Side-chain replacements in a minibinder against DinB

The target was the damage-inducible protein DinB.

Target sequence: MFQGSMPQLMAAYNQWQNQQVYAAAAQLSAEQLQAERGAFFGSIQRTLDHILWGDLIWLSRFTGEKLVSSPASEPLFTDFAQLHEARIAMDQRILHWADGLTFEWLQEPITWTSQMYGFTQTIPRWVQVQHLFNHQTHHRGQVGTLLKQLGVDVGITDIPMLPMLNEV

Starting binder sequence: SYSPEEMEALEALFRALRERFRELKADPGATDEELFAVLKALDKVGPITGNEEEVYDTYLRSQ

Folding the sequences together gives this model.
């Protein structure tokens, strides 16, 4: 039976999903990956790049380490192979980070303010941690639709089907 | 580096871009292209005025 925390489960799930999505995307040409397809970030590749950018921002906030200096409006990578390598490295980093989280830290209240929407909110850290994973899942859904429209399937997405949960 | 007058103008520009972004988000007729143009401008001005975190939050919430 799985004995880890929710962040450890979600880190493993997101790595597994990213492996599936990038394997599917790797079947496409650079032209297909970069083509405008009406998604919010335009293309498959720009959407995958945005997911990685979001991870860098959230992880920077959680660790206090500056991990991103690129403008949000510009892609981190123009080359898919480099983006894919960076995705693999980030998934390993998130796994290691998740292993180090404590219950006490996850329960600590964090106060943040949105000047764009004019509110202040105090929530436990685990809600923001869960949003890192939710942000990935949300945008992978957008990518999955675009891949399906090109005749490429991403495979199984159900959390209970994570191979790690069926190991002894 | 920027003069005090230039900084004041850049801060006013950031506030105007923020307001424009709010207007576009509230407008069901706004296009993604219009929204991205404002986000791009916010990205250029935000770091200068010390507002880069607000711009990052905007991108994280724009989907």
């Amino acid at each position: 039976m799985f004995q880890g925390s929710m962040p450890q489960l979600m880190a493993a799930y997101n790595q597994w999903q990213n492996q599936q999505v990038y394997a599917a995307a790797a079947q496409l040409s650079a032209e297909q990956l970069q083509a405008e397809r009406g998604a919010f970030f335009g293309s498959i590749q720009r959407t995958l790049d945005h997911i990685l950018w979001g991870d860098l921002i959230w992880l920077s906030r959680f660790t206090g380490e500056k991990l991103v200096s690129s403008p949000a409006s510009e892609p981190l990578f123009t080359d898919f192979a480099q983006l894919h390598e960076a995705r693999i490295a980030m998934d390993q980093r998130i796994l290691h980070w998740a292993d180090g989280l404590t219950f006490e830290w996850l329960q600590e209240p964090i106060t943040w303010t949105s000047q764009m929407y004019g509110f202040t909110q105090t929530i436990p850290r685990w809600v923001q941690v869960q949003h890192l994973f939710n942000h990935q899942t949300h945008h992978r859904g957008q990518v999955g639709t675009l891949l399906k429209q090109l005749g490429v399937d991403v495979g199984i997405t159900d959390i209970p089907m994570l191979p790690m949960l069926n190991e002894v | 580096s920027y003069s005090p007058e230039e900084m004041e103008a850049l801060e006013a520009l950031f506030r105007a871009l923020r307001e424009r972004f709010r207007e576009l988000k509230a407008d069901p007729g706004a296009t993604d292209e219009e929204l991205f143009a404002v986000l791009k401008a916010l990205d250029k001005v935000g770091p200068i005025t010390g507002n880069e975190e607000e711009v990052y939050d905007t991108y994280l919430r724009s989907q």

Binding was never measured, and all structures and outcomes described here were computed predictions.

1. Phe21→Ala removed a ring in the binder's first helix that rested on target Met116. The variant showed neither gain nor loss in predicted binding, so the start remained the running best. Alanine only grazed Met116, suggesting that the ring's contact was dispensable.

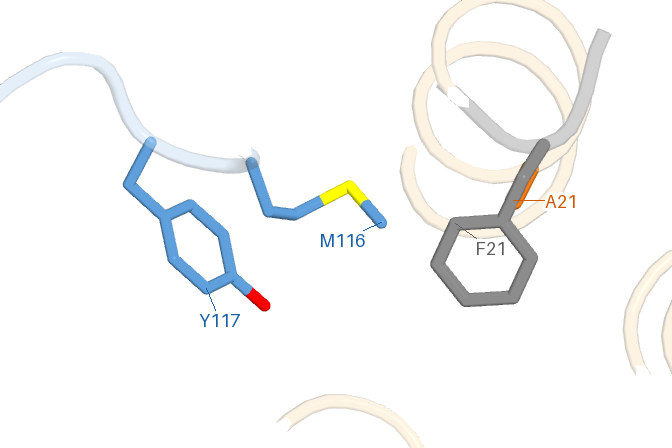
Phe21→Ala beside target Met116 and Tyr117, with the old side chain gray, the new one orange and target residues blue. Only one of the repeated predictions is pictured each time, with dashes for its possible hydrogen bonds; the discussion ignores those that don't recur across predictions.

2. Asp57→Ile, in the third helix, replaced an acid that formed a salt bridge with target Arg61. Predicted engagement of the target waned, and Asp57 stayed. The variant could not be placed reliably, perhaps because a branched hydrocarbon offered nothing to the arginine's positive charge.

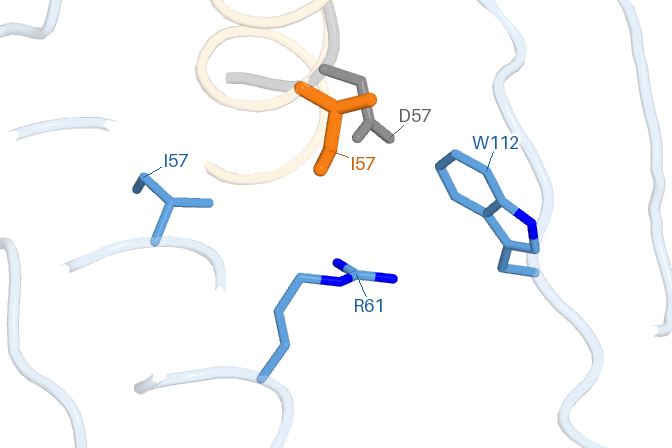
Binder Asp57→Ile with target Ile57, Arg61 and Trp112.

3. Arg22→Phe + Asp32→Leu altered the first and second helices. Arg22 had touched target Met116 and hydrogen-bonded to the backbone there and at Gln115, while Asp32 lay against target Phe40. For predicted binding the pair was inconsequential, and it was not kept. Phe22 found no stable partner, but Leu32 met target Phe41 and binder Lys25 reached Phe40, so gains may have offset losses.

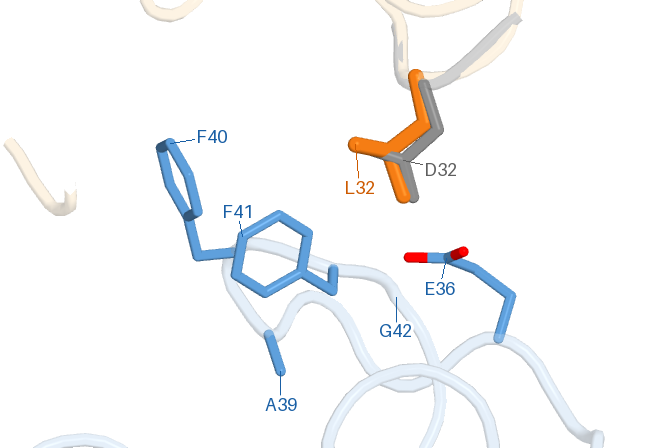
Asp32→Leu near target Phe40 and Phe41, with the old binder laid onto the new pose.

4. Arg18→Lys + Glu53→Met changed a first-helix contact with target Met116 and a third-helix salt bridge to target Arg61. The variant was predicted to bind worse and was dropped. Its position on the target was uncertain, and neither replacement could be blamed individually.

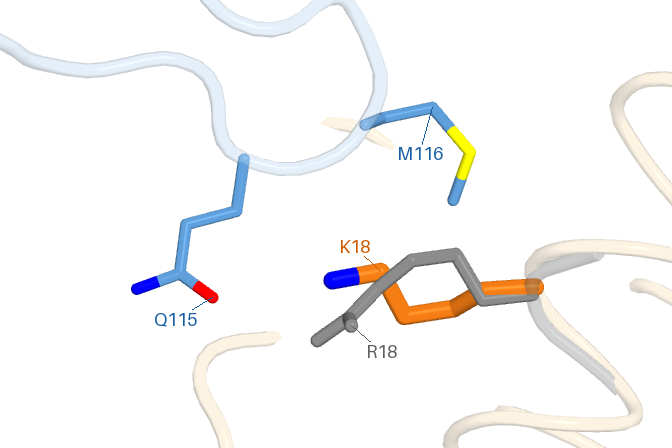
Arg18→Lys near target Gln115 and Met116, with the variant laid onto the earlier design's pose.

5. Glu53→Asn changed only that salt-bridging partner of target Arg61. Modelled engagement persisted essentially unchanged, and the start stayed the running best. Asn53 made a backbone hydrogen bond with the same arginine, so a charge at this position appeared unnecessary.

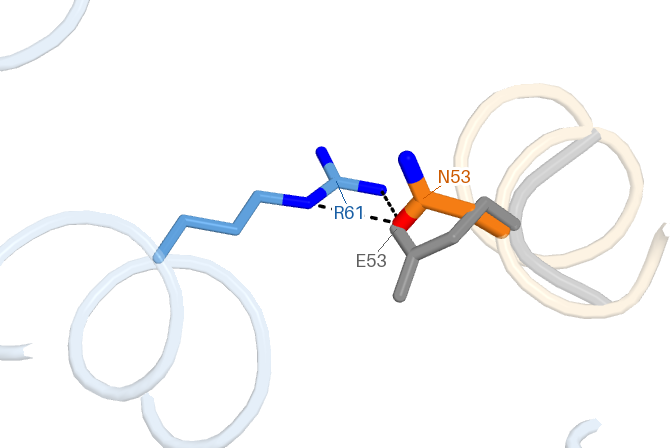
Glu53→Asn beside target Arg61.

6. Arg61→Leu replaced the binder's own Arg61, which lay in its terminal loop against target Trp112 and Tyr117. For predicted binding this was highly beneficial, and the variant became the running best. Leucine kept both neighbors, added target Phe119 and His131, and made a backbone hydrogen bond with Tyr117. This aromatic patch probably suited a compact hydrophobic group better than a charged one, which is costly to pull out of water.

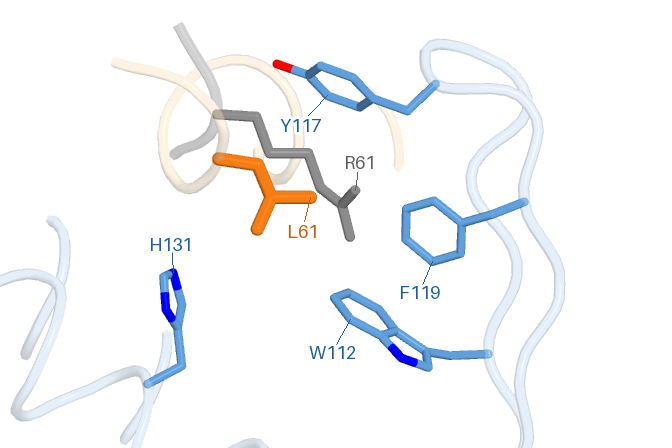
Binder Arg61→Leu among target Trp112, Tyr117, Phe119 and His131.

7. Leu39→Ala + Glu54→Ile altered a second-helix contact with target Phe40 and a third-helix contact with target Met116. The variant was dropped, with far worse predicted binding. No dependable arrangement emerged. Alanine may have left Phe40 poorly covered, though the isoleucine could equally have been responsible.

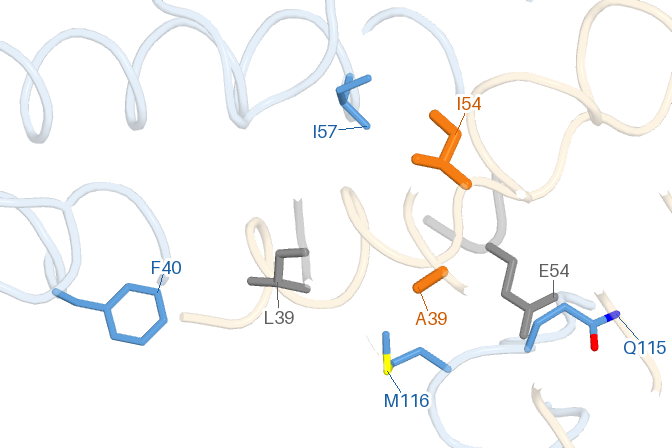
Leu39→Ala + Glu54→Ile with target Phe40, Gln115 and Met116.

8. Asp43→Tyr + Tyr56→Asn came next. Second-helix Asp43 had nestled against target Pro71, Ala72 and Ser73, hydrogen-bonding to the last two, and third-helix Tyr56 had touched target Trp53 and Ile57. Predicted engagement waned sharply, and both were discarded. Asn56 kept its predecessor's neighbors, whereas Tyr43 lost the hydrogen bonds to the target loop, a plausible cause that this pair could not isolate.

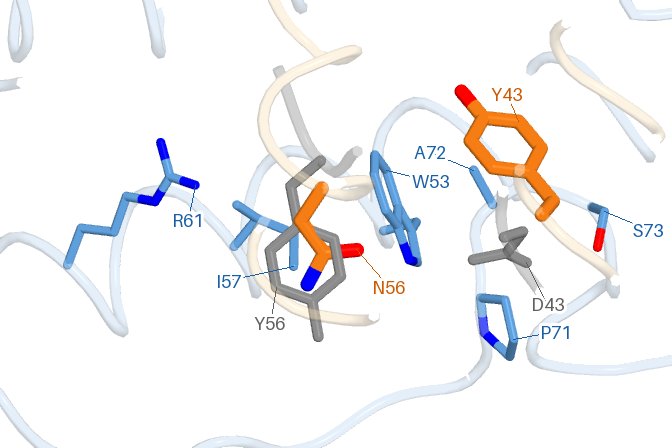
Asp43→Tyr + Tyr56→Asn with target Trp53, Ile57, Ala72 and Ser73.

9. Asp57→Tyr put an aromatic ring in place of the acid paired with target Arg61. This was very harmful to predicted binding and was not retained. Tyrosine touched target Trp58 and Trp112 and hydrogen-bonded to Arg61, but the extra packing apparently could not substitute for a salt bridge.

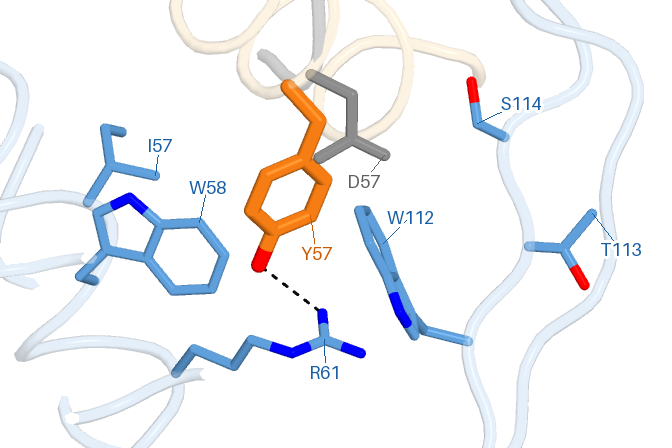
Asp57→Tyr among target Trp58, Arg61 and Trp112.

10. Leu42→Phe + Thr58→Leu enlarged residues in the second and third helices that both leaned on target Met116. The variant bound worse in the prediction and was dropped. Both still reached Met116, but binder Asp43 lost its hydrogen bond to target Ala72, and binder Asp32 left target Phe40. The added bulk may have nudged the second helix aside.

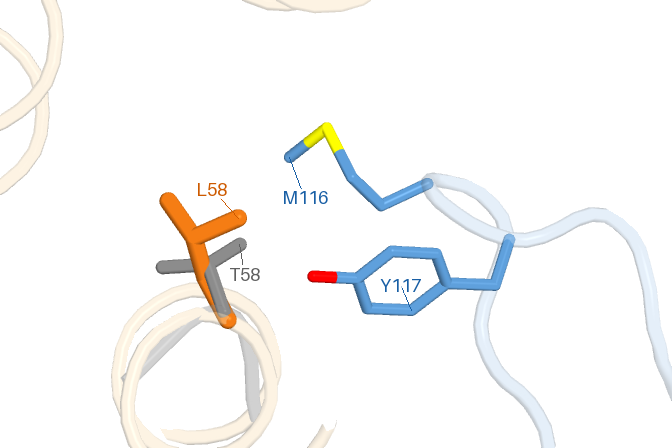
Thr58→Leu beside target Met116 and Tyr117.

11. Thr58→Ala shrank one of those neighbors of target Met116. Predicted engagement held about level, leaving the running best unchanged. Alanine still touched Met116, suggesting that threonine's hydroxyl and extra methyl group contributed little.

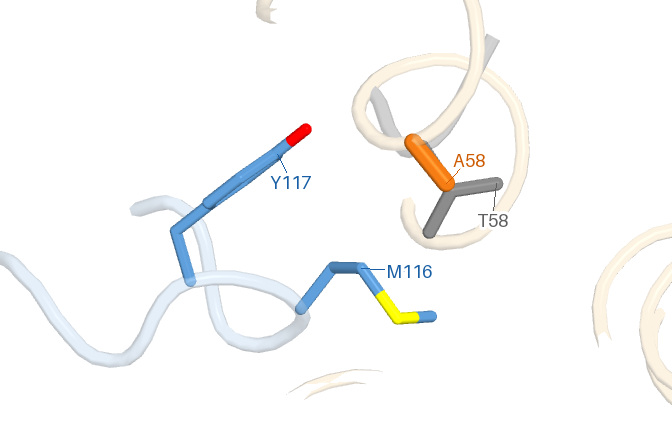
Thr58→Ala beside target Met116 and Tyr117.

12. Leu35→Ile + Tyr56→Thr changed a second-helix contact with target Phe40 and the ring lying on target Trp53 and Ile57. The pair was beneficial for predicted binding and joined Leu61 in the running best. Both new residues kept the same partners, and binder Asp57 gained a contact with target Trp112 while other contacts disappeared. These shifts did not clearly explain the gain.

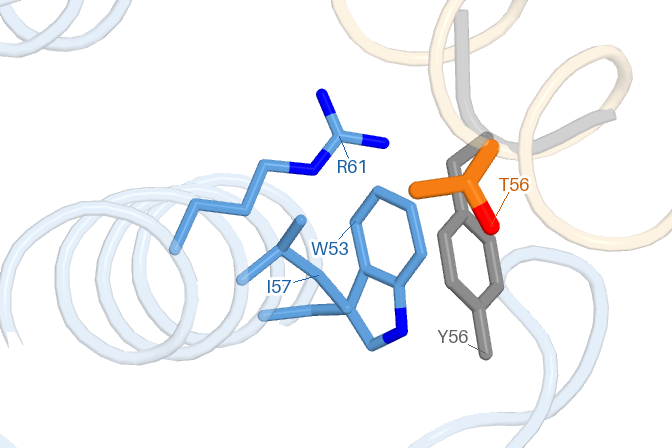
Tyr56→Thr with target Trp53, Ile57 and Arg61.

13. Arg18→Leu + Asp57→Glu replaced an arginine touching target Gln115 and Met116 and lengthened the acid that met target Arg61 and Trp112. The variant was predicted to bind far worse and was set aside. Glu57 preserved the salt bridge and packing, but Leu18 made no lasting contact, and binder Phe14, Leu42 and Glu54 came away from Met116. Either that loosening or the longer acid's fit could have been the cause.

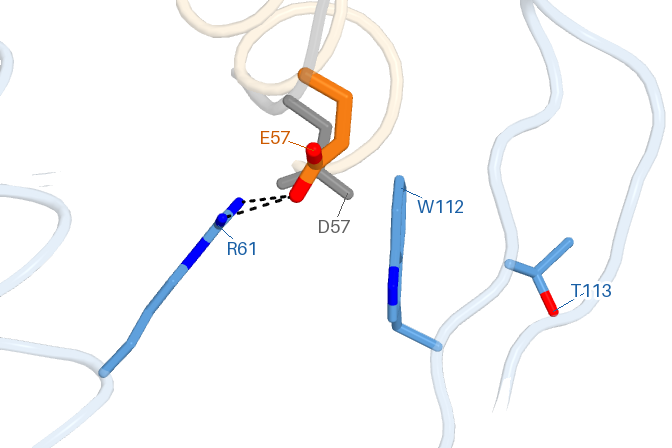
Asp57→Glu with target Arg61, Trp112 and Thr113.

14. Leu60→Ser removed a third-helix side chain seated among target Trp53, Gly54, Ile57 and Trp58. Computed engagement waned, so leucine stayed. Serine hydrogen-bonded to target Arg61 but kept only Trp58 of those packing partners. A small polar group probably covered this hydrophobic surface too poorly.

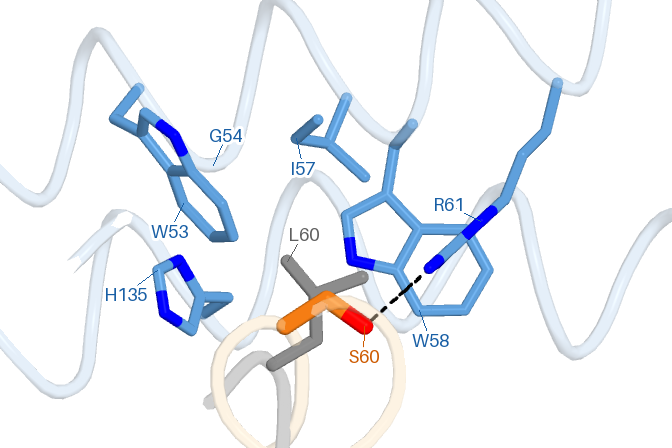
Leu60→Ser among target Trp53, Ile57, Trp58 and Arg61.

15. Leu39→Gln introduced a polar amide where leucine had rested on target Phe40. For predicted binding it was severely harmful, and it was rejected. Glutamine hardly reached the ring. Together with variant 7, this suggested that Phe40 needed a substantial hydrophobic partner here.

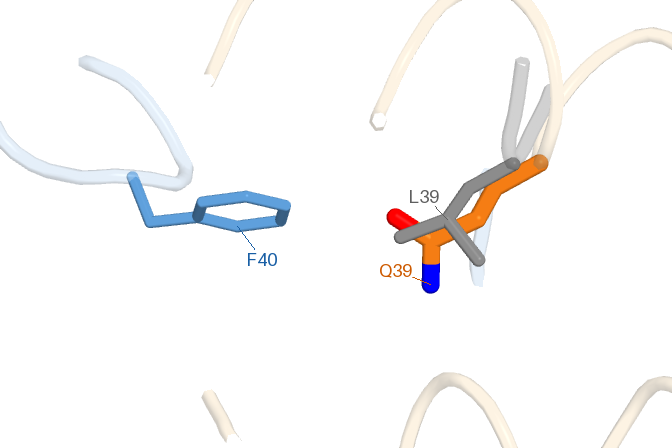
Leu39→Gln beside target Phe40.

16. Asp57→Phe + Tyr59→Arg replaced the acid at target Arg61 and Trp112 and a third-helix ring touching target Phe41, Trp53, Ala72 and Ser73. The variant was dropped, being predicted to bind far worse. It had no trustworthy placement. Losing the acid fitted the earlier results at position 57, though a new charge among aromatic rings may also have hurt.

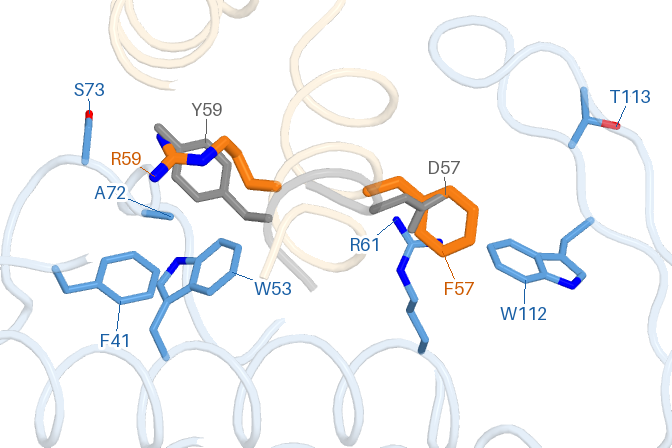
Asp57→Phe + Tyr59→Arg with target Phe41, Trp53, Arg61 and Trp112.

17. Glu53→Ser + Leu61→Tyr changed a glutamate that by then only brushed target Arg61 and the leucine against target Trp112, Tyr117 and Phe119. Predicted engagement waned, and neither was kept. Ser53 remained peripheral, while Tyr61 traded Tyr117 and Phe119 for target Trp58 and His131. Since position 53 had tolerated asparagine, the larger ring seemed the likelier cause.

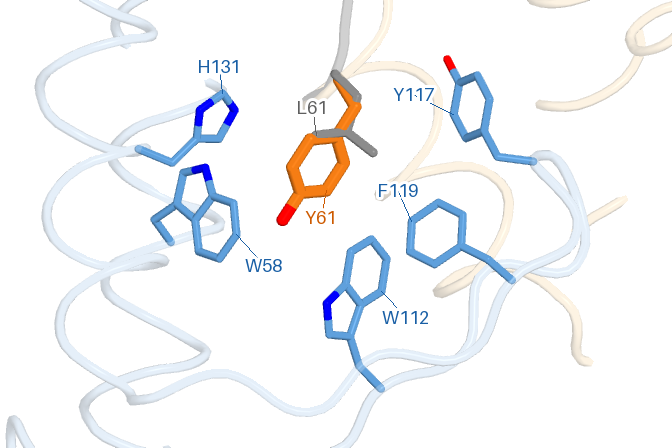
Leu61→Tyr among target Trp58, Trp112, Tyr117, Phe119 and His131.

18. Phe36→Lys + Thr58→Ala replaced a second-helix ring against target Phe40 and Phe41 and the threonine on target Met116. The pair benefited predicted binding and became the running best. Lys36 lay along Phe40 and hydrogen-bonded to its backbone, as a long carbon chain with a polar tip can. Ala58 kept Met116 and added a backbone hydrogen bond with target Tyr117. Its neutral result in variant 11 pointed toward the lysine, although the background had since changed.

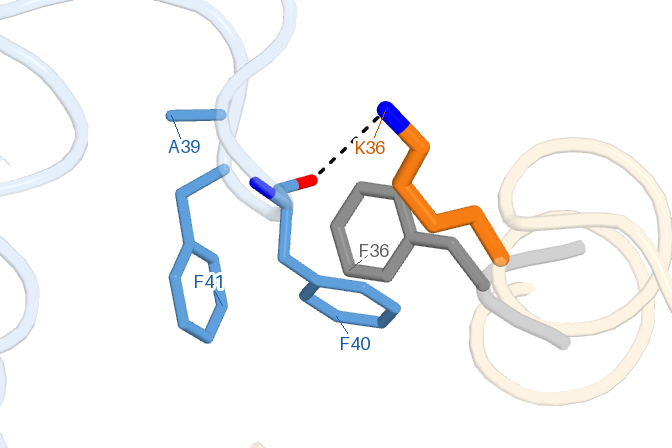
Phe36→Lys with target Ala39, Phe40 and Phe41.

Variant 18 was the best overall. It carried Leu35→Ile + Phe36→Lys + Tyr56→Thr + Thr58→Ala + Arg61→Leu, had a confidently modelled interface, and was predicted to bind far better than the start.

Final binder sequence: SYSPEEMEALEALFRALRERFRELKADPGATDEEIKAVLKALDKVGPITGNEEEVTDAYLLSQ

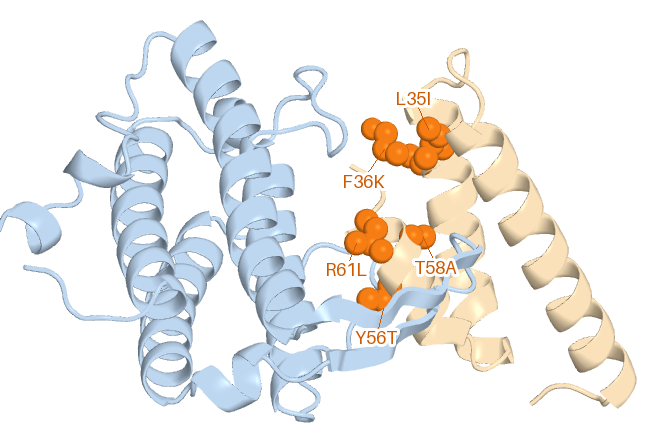
The final complex, with the target pale blue, the binder pale orange and side chains that differ from the start as orange spheres.

The predictions favored leucine against the target's aromatic patches: at binder position 61 against Trp112 and Tyr117, at 60 against Trp53 and Trp58, and at 39 against Phe40. The polar or charged alternatives at these positions all fared worse. The predictions also favored aspartate at binder position 57, facing target Arg61, since every variant that replaced it lost ground.

Evidence from paired replacements was less direct. On the binder, it supported keeping Asp43 for hydrogen bonds to target Ala72 and Ser73, Tyr59 against target Trp53, and Arg18 and Glu54 near target Met116. It also favored binder Ile35 together with Thr56, and Lys36 together with a small residue at 58. Binder positions 21 and 53 tolerated alanine and asparagine, respectively.

The changes to avoid, by these predictions, were putting polar groups in place of those leucines, giving up the aspartates at 43 and 57, and probably crowding target Met116. A larger side chain that touched more of the target did not reliably make up for a lost charge pair or hydrogen bond.